# Tuning a minibinder against fission yeast Coq10

The starting design was an 83-residue minibinder that laid two helices against the mitochondrial coenzyme Q-binding protein Coq10 of Schizosaccharomyces pombe. All structures and effects on binding here were a prediction model's presumably reasonable guesses, and none was measured.

Target sequence: MAFRCTLRRLECYRASRLMPYKPSFLFSLISNVNEYERFVPFCQKSKVTEYDPKTGYPTKADLTVGFKGLCETFDSKVVCDPVALTVLADASHHRLFRRLKTHWSIEEASRGRVRVDLEVDFEFASKLHGMMSKFVGSSVASEIIQGFVQQAKIKHKLESENEK

Starting binder: PSENMTPEEKQDYSIIKFAALLAFEIAISNLARGEMTKEEALSKGKKPYDILKSMTDHEEILEMLDTVYEEQVARIYEVAAAQ

Computed backbone of the complex, before any changes:
């Protein structure tokens, strides 16, 4: 409810891909936050720190992003919804960002294809945010979803080979 | 950043450095995958660098940006040469 209202803000950056995999398979990849370091280009380490004991899905995670000599760890609250096929991550109280949220969603499309959507909503903790966000925002969303596409190919191939 | 910087200046230093490095990392990743030429990668990194330099007069931030630029351009040449 409230998150949908914020997705219409000017700072939200979106990327989408049509993929030929089952929704449940794609959701298993997106909800497995421990493996984000394998496909999120900027993520050097990812660790789930809390799980919902009833569902087994992540509820908190630490993600370390950055580059050699500059690393930042984000403490995120995570909400996984296996019915809606969404994963929301919300990193609050970070020295570089006033706001950093990501929202994954999966929706069946026609002809056995599935659309995966990624929305990134961020605000740098600087008066200069407006100029900086324009040249990185859409590229960040696109880069993350491209990494996910490659991870889905790898994981799908491995599961197919293990079956036969 | 030096201790002579105000807290706001130190914050800007950190954020500007992060933004500059991120832009280059995206360019280098695309170059490594063969989705971008060397010339395109150089341009993708230089454009944000030029914008970031225009946003500040602070000597330490400008010097940091030049260092980042020189190091990341060298990475682009190394990745391109490996292809």
């Amino acid at each position: 409810m409230a998150f949908r209202c914020t997705l219409r803000r000017l700072e939200c950056y979106r990327a989408s891909r049509l993929m030929p995999y089952k929704p449940s398979f794609l959701f298993s990849l997106i909800s497995n936050v421990n493996e984000y370091e394998r496909f999120v280009p900027f993520c050097q380490k990812s660790k789930v720190t809390e799980y919902d004991p009833k569902t087994g899905y992540p509820t908190k995670a630490d993600l370390t992003v950055g580059f050699k000599g500059l690393c930042e760890t984000f403490d995120s609250k995570v909400v996984c919804d296996p019915v809606a096929l969404t994963v929301l991550a919300d990193a609050s109280h970070h020295r570089l960002f006033r706001r950093l949220k990501t929202h994954w969603s999966i929706e069946e499309a026609s002809r056995g294809r599935v659309r995966v959507d990624l929305e990134v909503d961020f605000e740098f903790a600087s008066k200069l945010h407006g100029m900086m966000s324009k040249f990185v925002g859409s590229s960040v969303a696109s880069e993350i979803i491209q990494g996910f596409v490659q991870q889905a190919k790898i994981k799908h191939k491995l599961e197919s080979e293990n079956e036969k | 950043p030096s201790e002579n910087m105000t807290p706001e200046e130190k914050q800007d230093y950190s954020i500007i450095k992060f933004a500059a490095l991120l832009a280059f990392e995206i360019a280098i990743s695309n170059l490594a995958r063969g989705e971008m030429t060397k010339e395109e990668a150089l341009s993708k990194g230089k454009k944000p660098y030029d914008i970031l330099k225009s946003m500040t007069d602070h000597e330490e931030i400008l010097e940091m940006l030049d260092t980042v630029y020189e190091e990341q351009v060298a990475r682009i040449y190394e990745v391109a040469a490996a292809q």

Helix 1 supplied most of the interface. Near its beginning, binder E8 formed a salt bridge with target K127, while binder Q11, D12 and S14 hydrogen-bonded to target loops. In its middle, binder I15, F18, L21 and L22 met a hydrophobic surface including target F42, F67, L70, L96 and F124. At its far end, binder N30 and R33 engaged target E143. Helix 2 covered target L128, M131, M132 and F135.

Each round made replacements in the incumbent, the best design so far, and was judged against it.

## Helix 1 and its polar ends

Round 1: Predicted binding with E8S, Q11A and E35K worsened. Serine lost the salt bridge to target K127, and alanine could not reproduce glutamine's hydrogen bonds to the backbone of target R95 and A125. Binder position 35 only grazed target Q146 with either charge, so the two shortened side chains were the likelier cause.

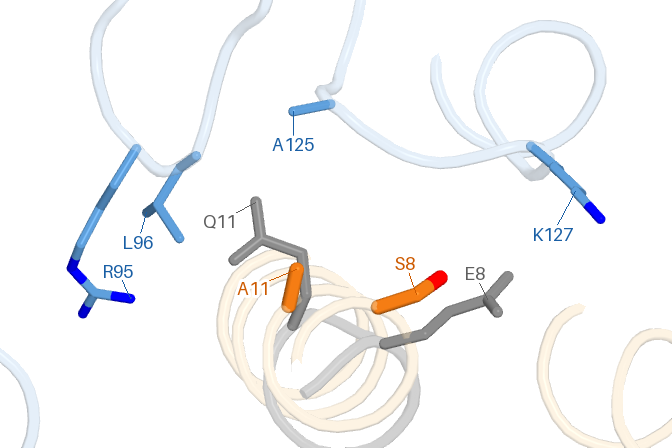
Q11A and E8S beside target R95, L96, A125 and K127, with old side chains gray, new ones orange and target residues blue. In every panel, a dashed line is a polar contact in that particular model; only those that persist from model to model count as bonds in the text.

Round 2: The thing to know about Q11A, D12E and K17Q is that together they weakened the modelled interaction. Binder position 11 again lost its hydrogen bonds, and the longer E12 traded a hydrogen bond to target S126 for contact with target L128. New packing between binder Q17 and target L70 apparently did not compensate.

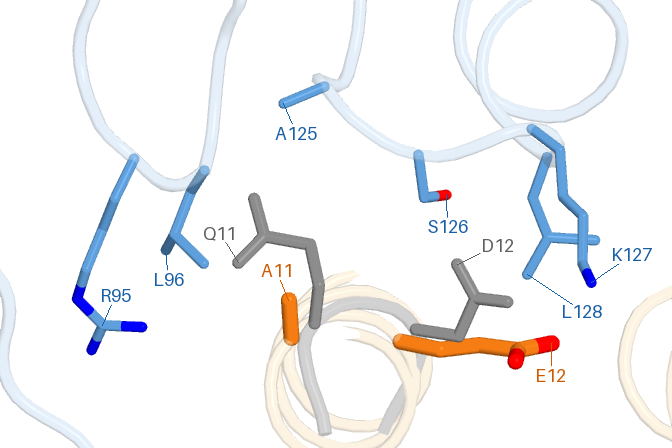
D12E and Q11A near target R95, A125, S126 and L128.

Round 3: For the binder carrying D12Q, I26S and N30Y, predicted association was disfavored relative to the incumbent. Serine and tyrosine found hydrogen bonds to target S139 and S142, but those to target S126 and E143 disappeared. So did isoleucine's packing against target F42, a hydrophobic contact that a small hydroxyl side chain was probably ill suited to replace.

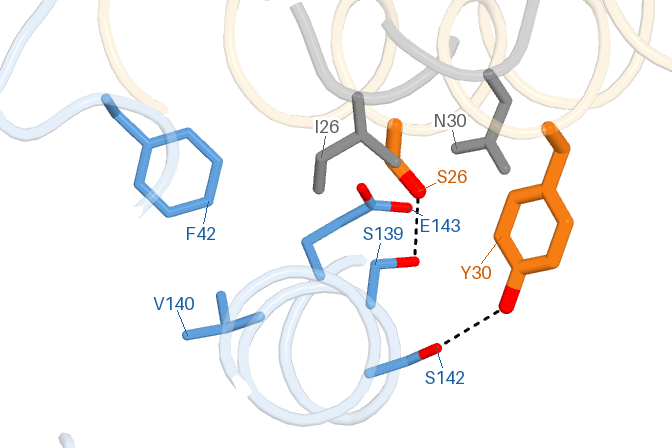
I26S and N30Y near target F42, S139, S142 and E143.

## The middle of helix 1 and its flanks

Round 4: Computed binding with Q11P, F18E and E25W worsened sharply. The binder could not be placed reliably, so only the old contacts offered clues. Binder F18 had rested against target L70, L96 and F97, an unwelcoming setting for a charge. Proline may also have disturbed the helix, and tryptophan may have crowded target F42 and F67.

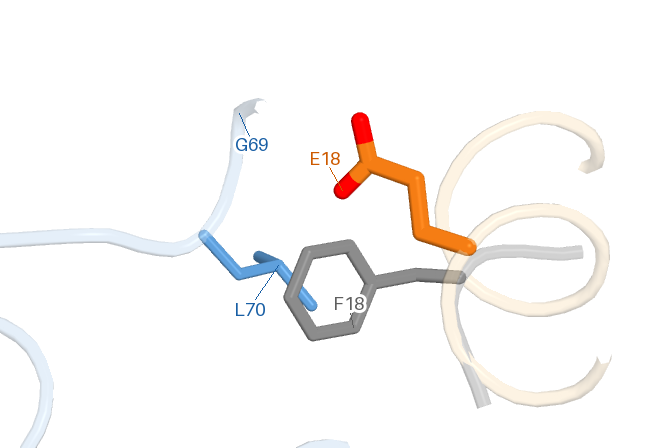
F18E near target G69 and L70, with the old binder laid onto the new pose.

Round 5: The pair I15S and R33E weakened the predicted interaction. Isoleucine had touched target L96, F124, A125, S126 and M132, of which serine kept only M132. Reversing the charge at binder position 33 also removed the salt bridge to target E143. Either loss could have accounted for the result.

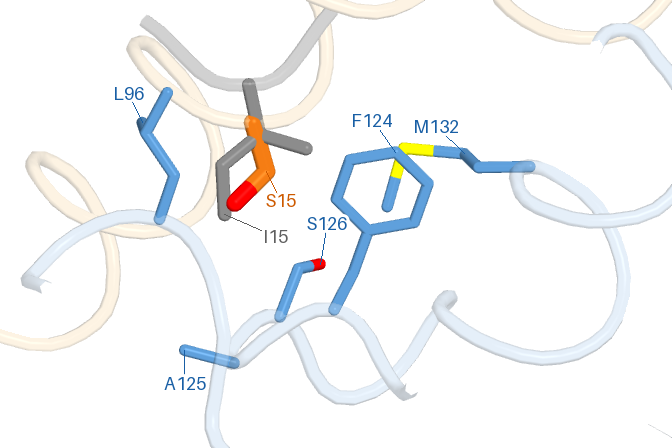
I15S among target L96, F124, A125, S126 and M132.

Round 6: For the binder carrying D12Q and F18M, modelled association was on par with the incumbent, which stayed. The hydrogen bond to target S126 was lost, suggesting it was dispensable here. Methionine kept target L70 and exchanged target L96 and F97 for G66 and F67, plausibly because a flexible hydrophobic chain could still suit this surface.

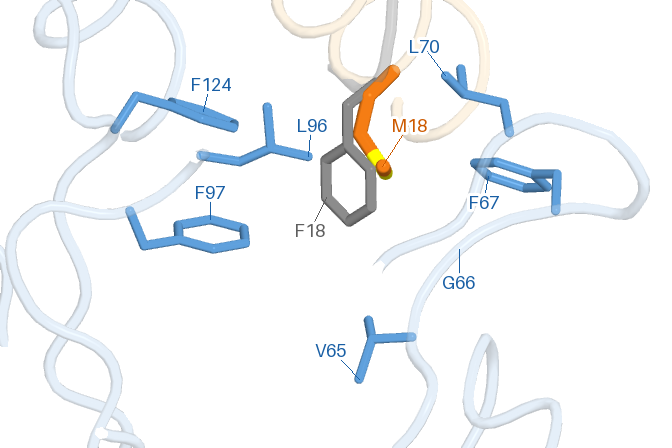
F18M among target G66, F67, L70, L96 and F97.

Round 7: Predicted binding with Q11F alone worsened greatly, leaving no trustworthy arrangement of the complex. Glutamine's amide had hydrogen-bonded to the backbone of target R95 and A125. A phenyl ring cannot do that, and since the alanine variants had suffered less, its bulk probably added to the damage.

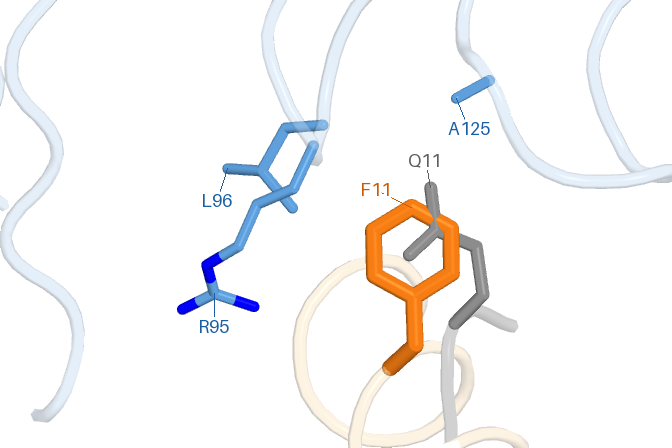
Q11F beside target R95, L96 and A125.

Round 8: The combination of D12T, F18Q and R33L severely weakened the computed interaction, and the binder's placement became uncertain. Leucine could not form a salt bridge with target E143, and glutamine put a polar group where phenylalanine had met hydrophobic side chains. This echoed F18E, although neither replacement was tested alone.

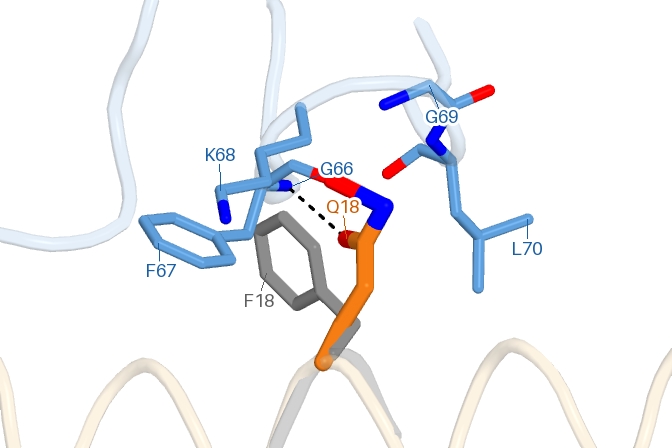
F18Q near target F67, G69 and L70, with the old binder laid onto the new pose.

Round 9: For the binder carrying E8V and I26R, predicted association was strongly disfavored, with no dependable pose to inspect. Valine could not pair with target K127. Arginine, long and charged, may have fitted poorly where isoleucine had lain against target F42, even with the target's acidic E143 nearby.

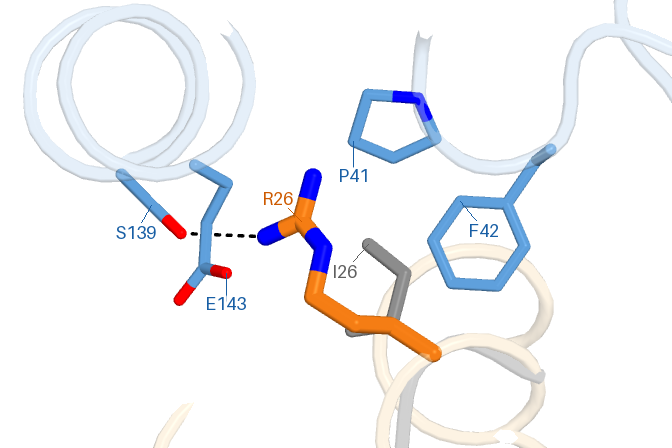
I26R near target P41, F42, S139 and E143, with the old binder laid onto the new pose.

Round 10: Modelled binding with A19F alone worsened drastically. Alanine had sat against target F135, and the variant yielded no credible complex. The likely explanation was lack of room: a small interface residue can mark a place where two surfaces already fit closely.

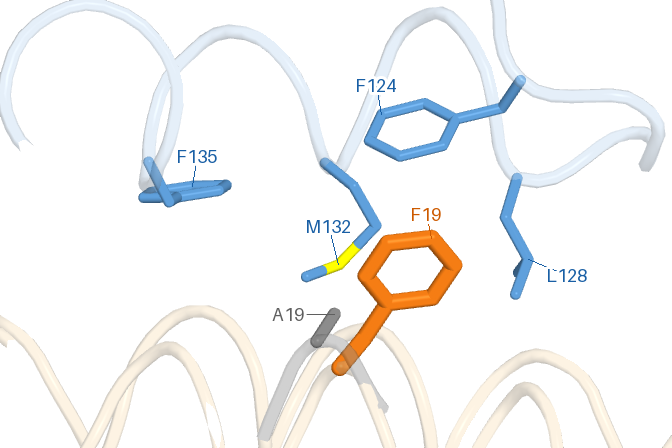
A19F among target F124, L128, M132 and F135.

## Across both helices

Round 11: Together, Q11I, S29Y and I51F weakened the predicted interaction. Tyrosine reached target F42, and phenylalanine spread across target M131, M132 and F135. However, isoleucine lost the hydrogen bonds to the target backbone, and binder E8 lost its salt bridge. The added packing apparently did not outweigh these losses.

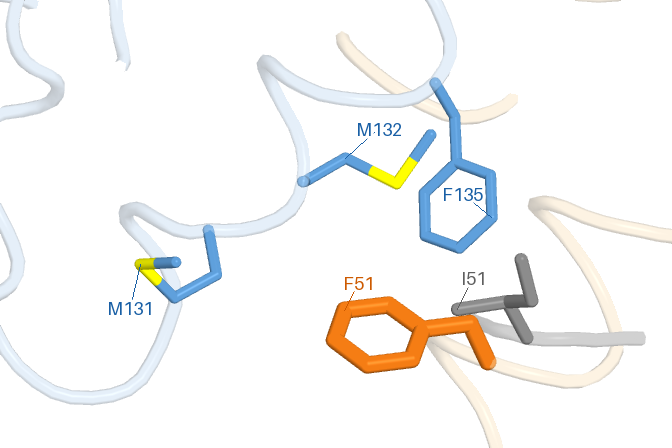
I51F against target M131, M132 and F135.

Round 12: For the binder carrying S14T and E25N, computed association was favored over the incumbent, and both replacements were carried forward. Threonine, with its extra methyl group, exchanged a hydrogen bond to target R95 for packing against target L96. Asparagine kept glutamate's contacts with target F42 and F67 while removing a charge beside those rings. Either could have helped. Binder Q11 now hydrogen-bonded only to target R95.

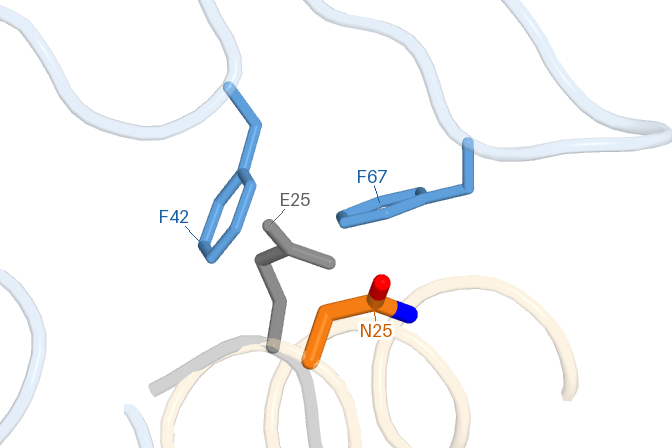
E25N beside target F42 and F67.

Round 13: Predicted binding with Q11I and M55V held, and neither was kept. Isoleucine gave up the hydrogen bond to target R95, while valine touched target L128 and M131. A new hydrogen bond from binder K17 to the backbone of target G69 may have offset the loss, so glutamine was not indispensable in this setting.

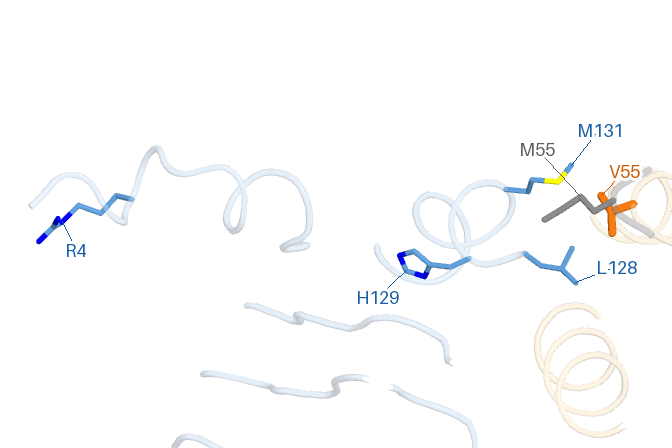
M55V near target L128, H129 and M131.

Round 14: The thing to know about E35Y and S54E is that they left the modelled interaction about the same, so the incumbent stayed. Tyrosine leaned against target Q146 where glutamate had hydrogen-bonded to it, perhaps an even trade. Binder position 54 made no lasting target contact in either form.

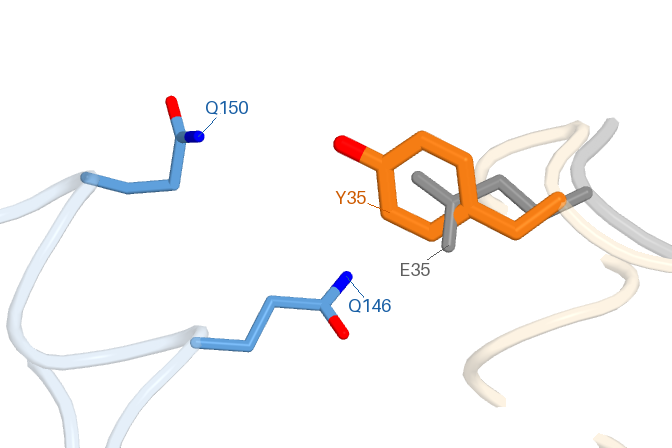
E35Y near target Q146 and Q150.

Round 15: For the binder carrying I15V, S29R and K44F, predicted association was favored, making it the new incumbent. Valine preserved most of isoleucine's packing, including target L96 and F124. Arginine lay along target P41 and F42 and formed a salt bridge with target E143, using both its hydrocarbon stem and its charged tip. Phenylalanine only brushed target F135 and S139. Arginine looked the likeliest contributor, but no variant isolated it.

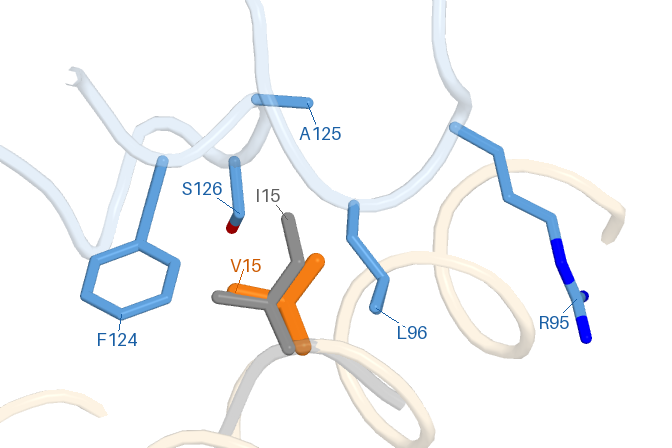
I15V among target L96, F124, A125 and S126.

## Helix 2 and the neighboring face of helix 1

Round 16: Computed binding with P48A improved, and the replacement was kept. Alanine touched target M132 and F135 just as proline had, while binder I51 regained contact with target F135. The contacts explained little. Proline lacks the backbone NH that helices use for hydrogen bonding, so alanine may have steadied helix 2.

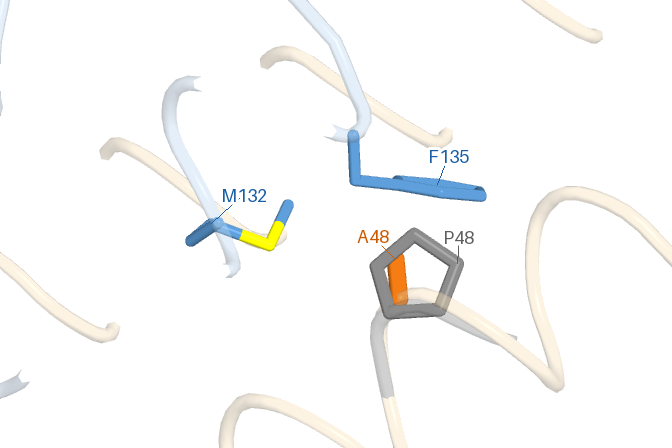
P48A against target M132 and F135.

Round 17: The set K17Q, N25Y and E35L weakened the predicted interaction. Glutamine still touched target L70, and leucine lost only a faint contact. Tyrosine gained a hydrogen bond to the backbone of target P41 but left target F42. Nearby, binder R29 also lost target F42, and binder N30 lost its hydrogen bond to target E143, suggesting that the large ring displaced its neighbors.

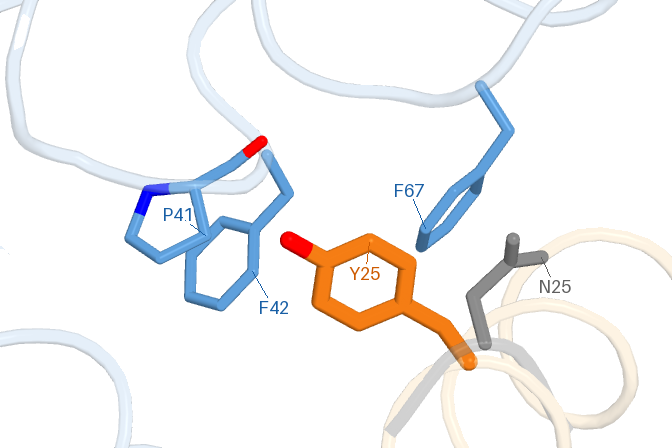
N25Y beside target P41, F42 and F67.

Round 18: For the binder carrying A19L, N30K and L52F, modelled association was disfavored relative to the incumbent. Leucine added target H129 to its contacts and phenylalanine kept target M132, but binder I51 lost target M131 and M132. Crowding was plausible, as with A19F. Lysine's failure to keep the hydrogen bond to target E143 offered another explanation.

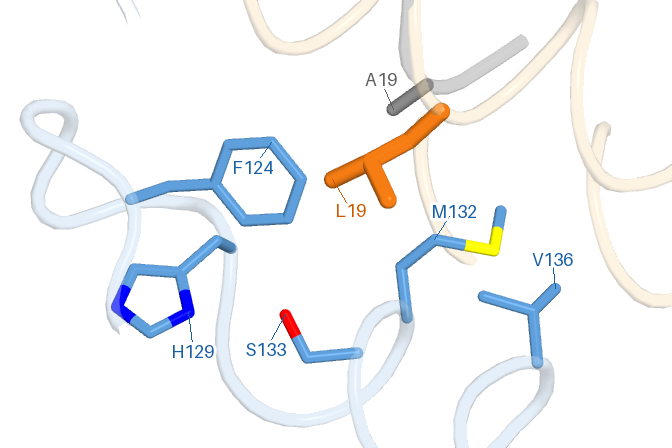
A19L among target F124, H129 and M132.

Round 19: Predicted binding with T14S, I51L and M55V held, leaving the incumbent in place. Serine recovered the hydrogen bond to target R95, leucine kept target M131 and M132 but not F135, and valine stayed on target L128. These conservative replacements seemed to preserve enough of the local chemistry.

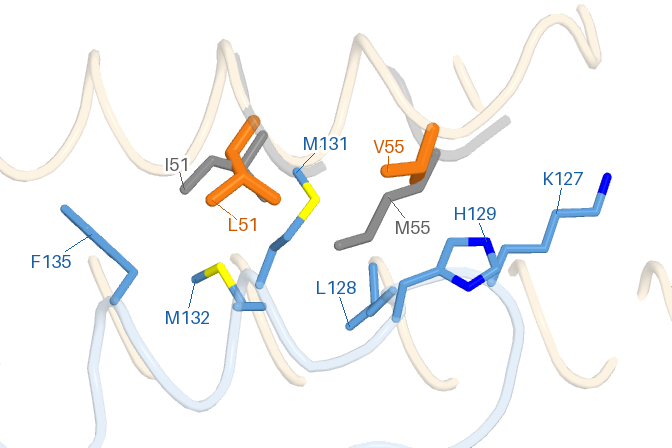
I51L and M55V near target L128, M131, M132 and F135.

## The interface as a whole

The best design was the variant from round 16, which carried S14T, I15V, E25N, S29R, K44F and P48A. Its predicted binding ranked far above that of the start, and its interface was modelled with confidence.

Final binder: PSENMTPEEKQDYTVIKFAALLAFNIAIRNLARGEMTKEEALSFGKKAYDILKSMTDHEEILEMLDTVYEEQVARIYEVAAAQ

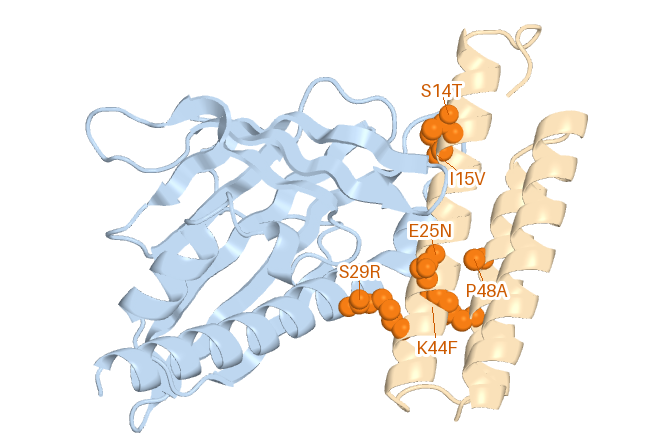
The final complex, with the target pale blue, the binder pale orange and side chains that differ from the start as orange spheres.

The predictions favored a hydrophobic stripe along helix 1, with valine or isoleucine at binder position 15, phenylalanine or perhaps methionine at 18, and isoleucine at 26. With binder L21 and L22, which were never varied, these covered target F42, F67, L70, L96 and F124. On helix 2, they favored alanine over proline at position 48, with hydrophobic side chains at 51, 52 and 55 facing target L128, M131, M132 and F135.

Polar contacts framed this core. Binder Q11 met the backbone of target R95, and binder R29, N30 and R33 gathered around target E143. Compact, neutral side chains suited binder positions 14 and 25.

The clearest things to avoid, each predicted to be very costly alone, were phenylalanine at binder position 11 and at position 19, which fared best as alanine. Combined replacements also argued, less directly, against polar or charged residues at 15, 18 and 26, large rings at 25, and giving up the bonds to target E143.